The binder in this study covers a largely loop-built surface of a bacterial ASCH domain-containing protein. One target loop offers methionine, valine and isoleucine side chains along with exposed backbone, and a lysine on another adds a positive charge.

Target sequence: MKGLLIKSPWIDLILNARKTWEIRGSNTKKRGKIALIKSGSGMVFGEVNIKDSKELSLEEYQVSREFHGIDSEYSSELPYKKTYAWVLEEPKLYEEPIPYKHPMGAVIWVDLEKQKNT

Starting minibinder, 71 residues: QAAEAAEAEDADSEESKQRFINIVKRLYRENPGKYGSFKGIYDYMEKRYGPAYAEDREMSIRAIVEMLASQ

Structure prediction before any mutation:
């Protein structure tokens, strides 16, 4: 299972089912279950499924606050050159966060299956 | 690697990871007075590449510095 690094407060909104779109500057072909890592914490906080990834126009970004939680209505530009909504579903918040070992050089994704031997 | 072809996974490619690790190692070894610590490396990355770049790599910098300090 791969872990995705997400900053506060966005990770908390996802895990409490308040946010279903994670806004990123890149497409992803990953689908199904992923772990969520709170950036800077050294901890895995829960799981979610990636259902889809779709590129947003400025207009689509402006009218989708109910999904991504960003105050985008009056934005004059996209937050990235190419802006994607990673569509998430079935969030699961763990009772206790789980420590993981951060691999050297990992930025966006952590391969948590390789953690078993470290 | 091409920007549009290497979006979310380019920063995490094995080539990008190794390049980043090598930069940190070089800084740490060549100027330990300035760069022999997490803070020294983090501040370098922030100044040279911007605050977002450094913040995104905070845990990676910690992991590399921890490894270097343990040798």

All structures here are computer models, and every effect on binding is predicted from them rather than measured.

At the outset, the binder's opening loop and first helix meet the target stretch from M104 to W109. Its fourth helix lies against the same stretch and also reaches target K7, G40 and H102. Each trial alters the running best, initially this starting design.

Q: What does A52S do to how well the binder recognises the target?

A: Predicted recognition looks essentially the same. Neither alanine nor serine makes a lasting target contact from this spot in the fourth helix. Binder D12 loses its packing against target V107, apparently at little cost, and the starting design stays.

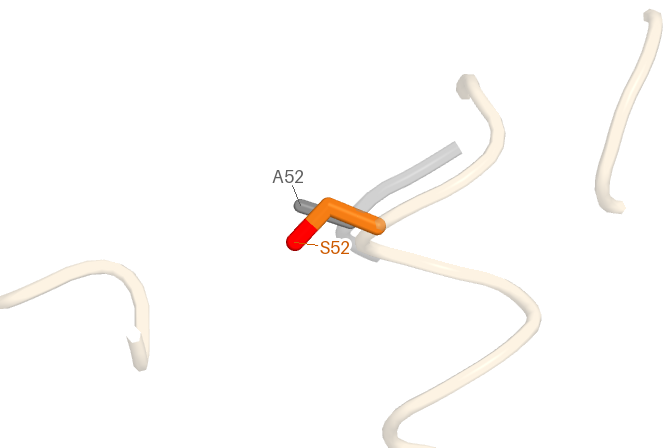
A52S, with the old side chain gray and the new one orange; target residues, blue in other close-ups, are too distant to appear. In every panel, a dashed line is a polar contact in that particular model; a bond that most other predictions lack is treated as absent in the text.

Q: Is binding better after D12M, or not?

A: Not better; it is predicted to be worse. From the opening loop, binder D12 hydrogen-bonds to the backbone of target V107, I108 and W109, and rests against V107 and I108. With methionine, the binder cannot be placed reliably. A likely reason is that a carboxylate pairs well with backbone NH groups, which a greasy side chain cannot match.

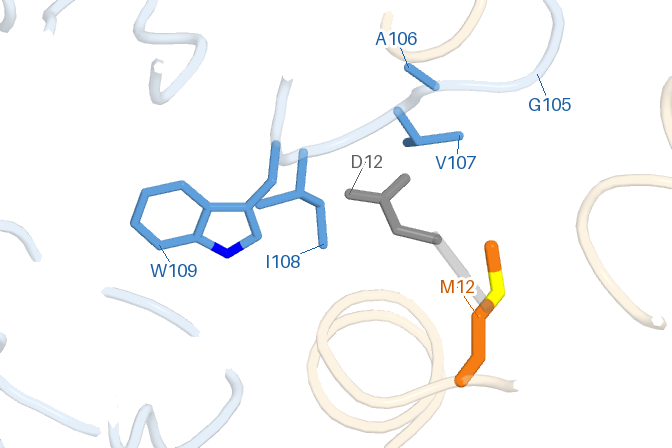
D12M, overlaid on the earlier pose, beside target G105 to W109.

Q: Would D56F disrupt binding to the target?

A: Yes, predicted binding suffers. Binder D56, in the fourth helix, forms a salt bridge with target K7, whereas the variant finds no convincing position. A bulky, nonpolar ring is probably a poor neighbour for that lysine's charge.

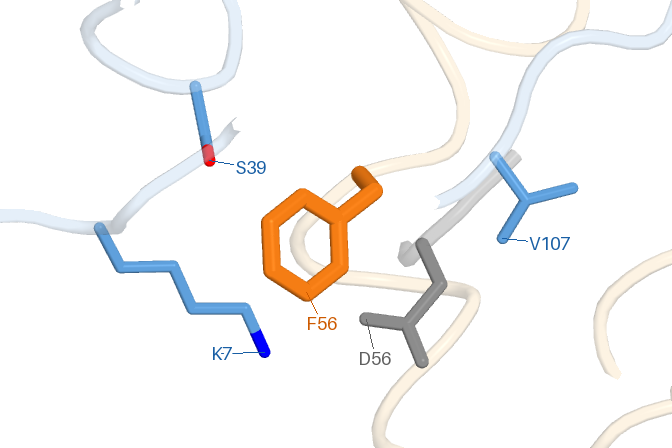
D56F, overlaid on the earlier pose, with target K7, S39 and V107.

Q: Is the A11T variant worth pursuing for binding?

A: Yes, it is predicted to bind better. This loop residue leans on target V107 both before and after the replacement. Threonine's larger, branched side chain may fit the valine more snugly, though the contacts alone do not explain the gain. A11T enters the running best.

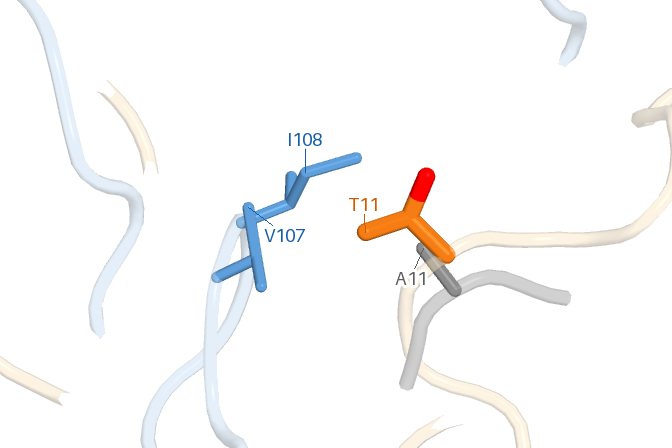
A11T next to target V107 and I108.

Q: How would S60T change the binder's engagement with the target?

A: It weakens the modelled engagement. Binder S60, in the fourth helix, sits against target G105 and hydrogen-bonds to its backbone. Threonine retains a hydroxyl, yet the variant's placement is uncertain. So close to the target backbone, there may be no room for an extra methyl group.

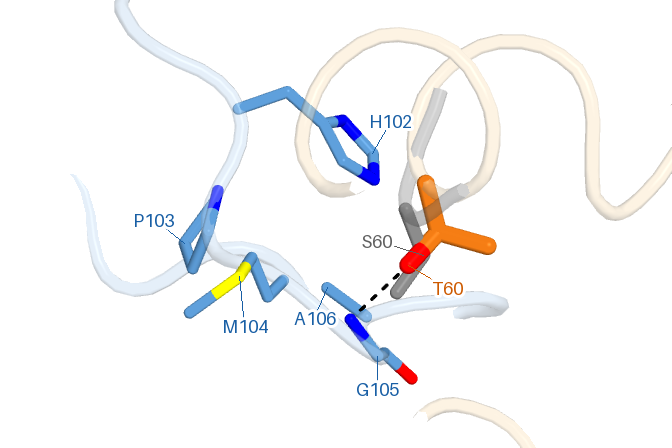
S60T beside the target loop from H102 to A106.

Q: D12L: keep or toss, binding-wise?

A: Toss; computed binding worsens. In the running best, binder D12 only grazes target V107, I108 and W109, but leucine still leaves no dependable bound arrangement. As with methionine, a hydrophobic side chain seems ill suited to this exposed backbone.

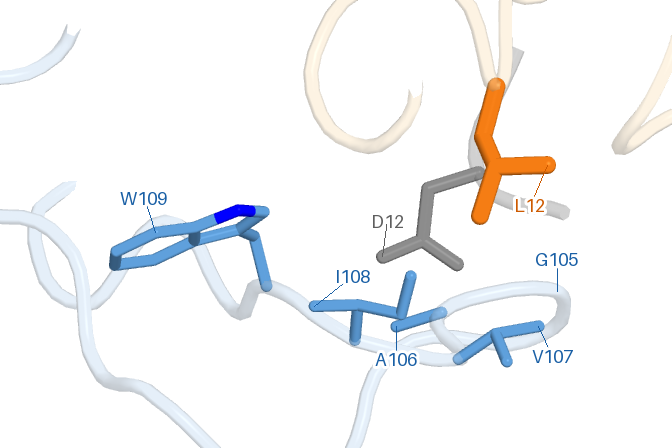
D12L alongside target G105 to W109.

Q: What effect do E4W, T11M and D12M together have on recognition?

A: Predicted recognition suffers. Of these binder loop residues, E4 has no regular partner, T11 rests on target V107, and D12 lightly touches target V107 to W109. The variant's contacts cannot be trusted. D12M has already hurt on its own and may be responsible, but the effects cannot be separated.

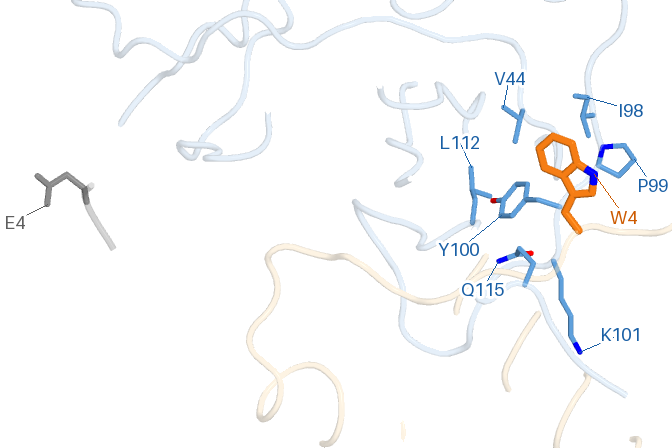
E4W, overlaid on the earlier pose, with target residues including V44, Y100 and L112.

Q: Is binding better after K17A with R57Q, or not?

A: No, it is expected to be worse. Binder K17, in the first helix, lies against target G105, and binder R57, in the fourth, against target V107. With both shortened, the binder has no clear position. Their long hydrocarbon stems may supply useful packing, although neither is tested alone.

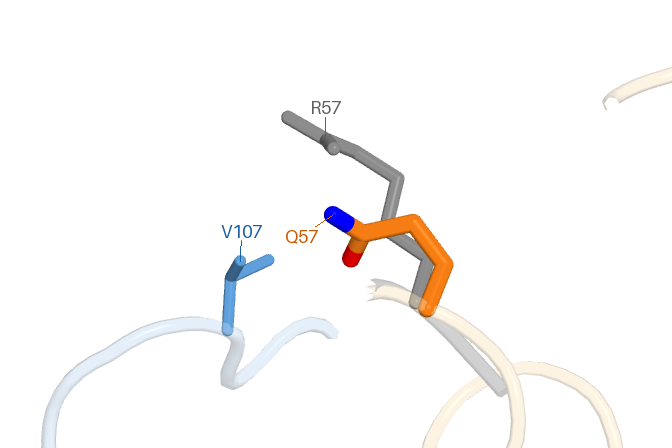
R57Q, overlaid on the earlier pose, near target V107.

Q: Would D12M plus M59E disrupt binding?

A: Yes, severely, according to the prediction. Binder D12 brushes target V107 to W109, while M59 in the fourth helix nestles against target G40 and H102. No reliable complex emerges for the variant. A charge where methionine packed may compound the loss of the aspartate.

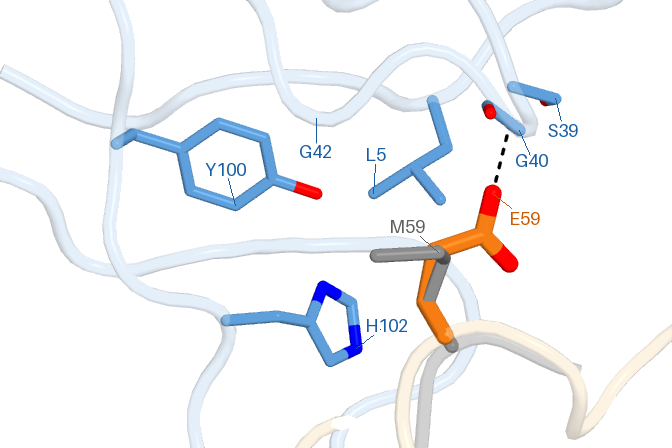
M59E among target residues including G40, Y100 and H102.

Q: Is the variant with M67F and S70A worth pursuing?

A: Yes, its modelled binding is better. Both sit in the fourth helix, where position 67 continues to press on target M104 and position 70 has no persistent contact either way. The binder also shifts, so that its Q1 meets target W10 and uses its own backbone to hydrogen-bond to target Y80. Aromatic rings often pack well against methionine, making F67 a plausible contributor, but the credit belongs to the pair. Both are carried forward.

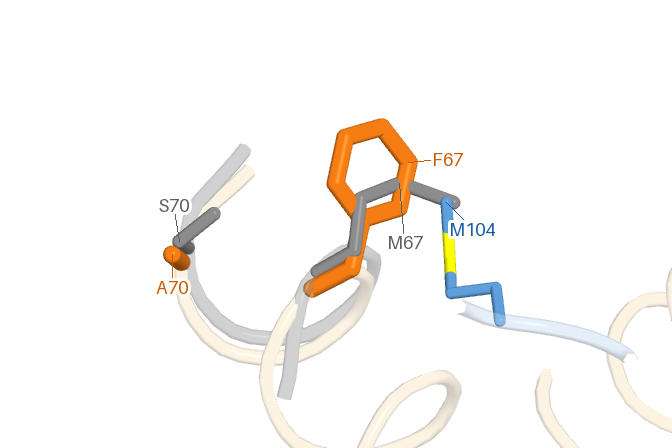
M67F and S70A, with target M104.

Q: How would R57F with F67A change engagement?

A: They greatly weaken predicted engagement. Beforehand, binder R57 lies on target V107 and binder F67 on target M104; afterwards, the binding geometry is unresolved. Alanine may leave M104 uncovered, and a rigid ring may not fit where flexible arginine does. Either or both could matter.

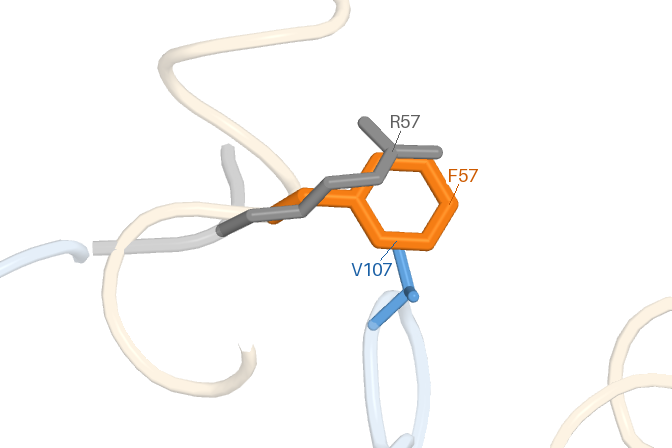
R57F beside target V107.

Q: R48N, D56N and A69K together: keep or toss?

A: Keep; predicted binding improves. Binder positions 48, in the third helix, and 69, in the fourth, have no stable target contact before or after. N56 gives up the salt bridge and only skims target K7 and V107, while binder D12 regains a hydrogen bond to the target V107 backbone and packing against I108. The salt bridge thus appears dispensable, although it is unclear which replacement helps. All three join the running best.

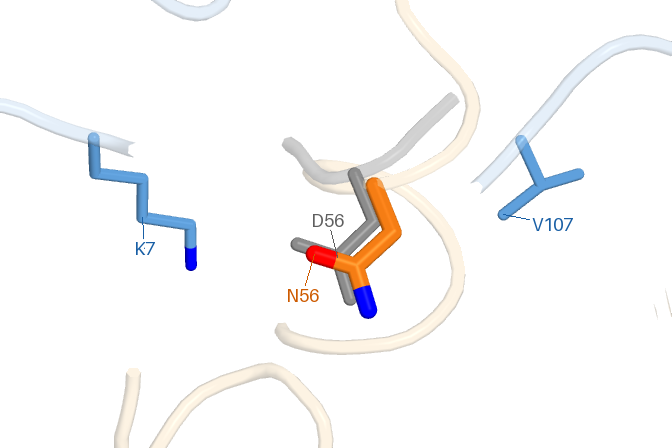
D56N with target K7 and V107.

Q: How does A5G affect recognition of the target?

A: Predicted recognition improves. This loop position makes only glancing contact with target Y80 as either residue, so the contacts offer no explanation. Glycine's flexibility might help the opening loop settle on the surface. A5G is carried forward.

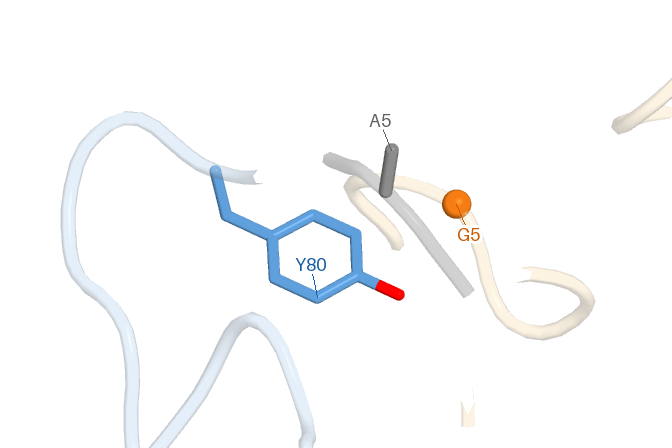
A5G near target Y80.

Q: Is binding better after E58D, or not?

A: No, it is computed to be far worse. Binder E58, in the fourth helix, scarcely reaches target G40, yet the variant cannot be positioned with confidence. So slight a contact does not account for the loss. Aspartate keeps the charge but is a poorer helix former, which may unsettle this helix.

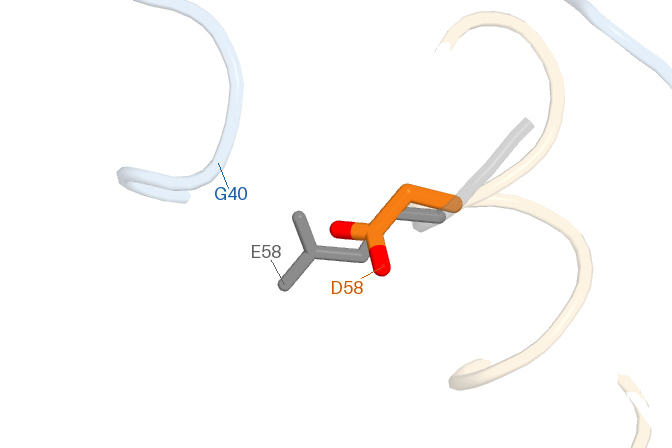
E58D, overlaid on the earlier pose, near target G40.

Q: Would M59T disrupt binding?

A: Yes, predicted binding falls sharply. Binder M59 fits against target G40 and H102, and with threonine no credible bound arrangement appears. Taken with the variant containing M59E, this suggests that the site needs both reach and nonpolar character.

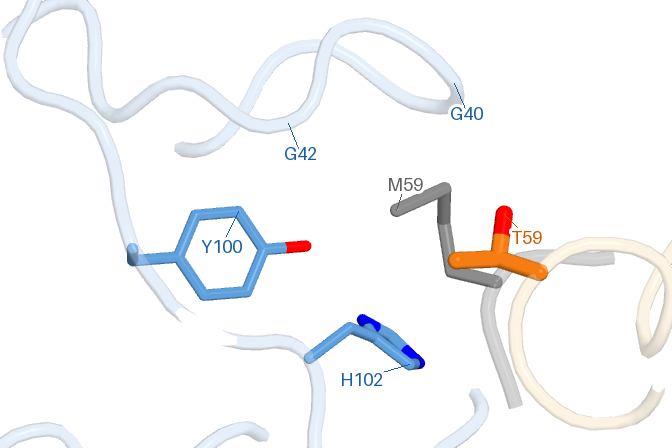
M59T with target G40, G42, Y100 and H102.

Q: Is a variant combining A6Y, A63H and F67Y worth pursuing?

A: No, it is expected to bind far worse. In the running best, loop residue A6 grazes target Y80, while fourth-helix residues A63 and F67 sit against target M104, with F67 also meeting target T118. The variant's placement is unreliable. Larger, more polar groups may crowd the methionine, but no single replacement can be blamed.

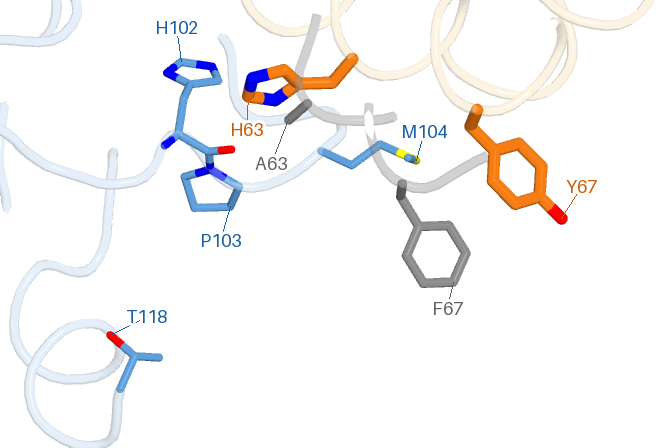
A63H and F67Y with target H102, P103, M104 and T118.

Q: How would N56V change engagement?

A: It weakens modelled engagement a great deal. Valine packs against target V107, which asparagine only brushes. Binder E7 gains a salt bridge to target R24 and binder M59 gains contact with target L5, while the backbone of binder Q1 loses its hydrogen bond to target E22. These contacts do not readily explain so large a drop. Since phenylalanine also fares poorly here, position 56 probably prefers a small polar side chain.

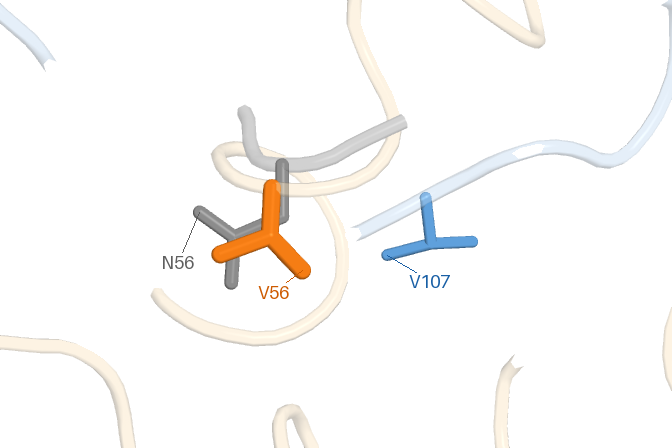
N56V beside target V107.

Q: E4D with F67L: keep or toss?

A: Toss; predicted binding is much worse. Binder E4 lightly touches target R24, Y80 and I108, whereas D4 lies against target K7 and forms a salt bridge with it. Binder L67 keeps target M104 but loses T118, and binder S60 gains hydrogen bonds to target H102 and the A106 backbone. A rearranged loop or the missing ring could be responsible. Either way, new polar contacts do not guarantee a better design.

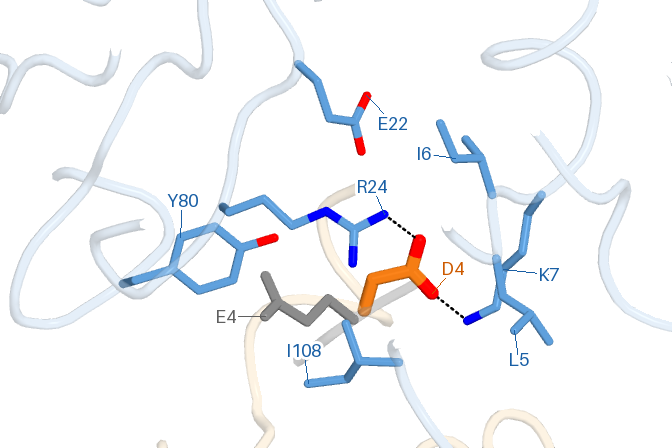
E4D among target residues including K7, R24, Y80 and I108.

The overall best design carries A5G, A11T, R48N, D56N, M67F, A69K and S70A, and is predicted to bind far better than the start, with a confidently modelled interface.

Final sequence: QAAEGAEAEDTDSEESKQRFINIVKRLYRENPGKYGSFKGIYDYMEKNYGPAYAENREMSIRAIVEFLKAQ

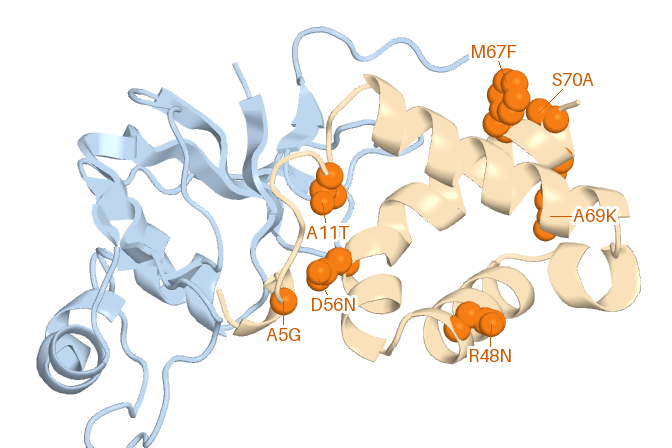
The whole final complex, with the target pale blue, the binder pale orange and side chains that differ from the start as orange spheres.

So what does this target want? The predictions favor a binder that closely follows target M104 to W109. Around target M104, that means nonpolar side chains: binder I21, A63, I64 and F67. Along the target backbone, it means compact hydrogen-bonding groups, with aspartate at binder position 12 and serine at 60. Binder T11 and R57 cover target V107, binder K17 meets target G105, and the long, nonpolar M59 reaches target G40 and H102.

Around this core, the favored design pairs binder E55 with target K7 and keeps a small polar residue at 56, glutamate at 58 and glycine at 5. Its opening loop extends the interface, with binder Q1 against target W10, E22, I23 and I70, the binder A2 backbone bonded to target Y80, and binder E7 on target I108.

The predictions argue against hydrophobic residues at binder positions 12 and 56, threonine at 59 or 60, and aspartate at 58. They also discourage replacing K17, R57, A63 or F67, though that evidence comes only from combined replacements.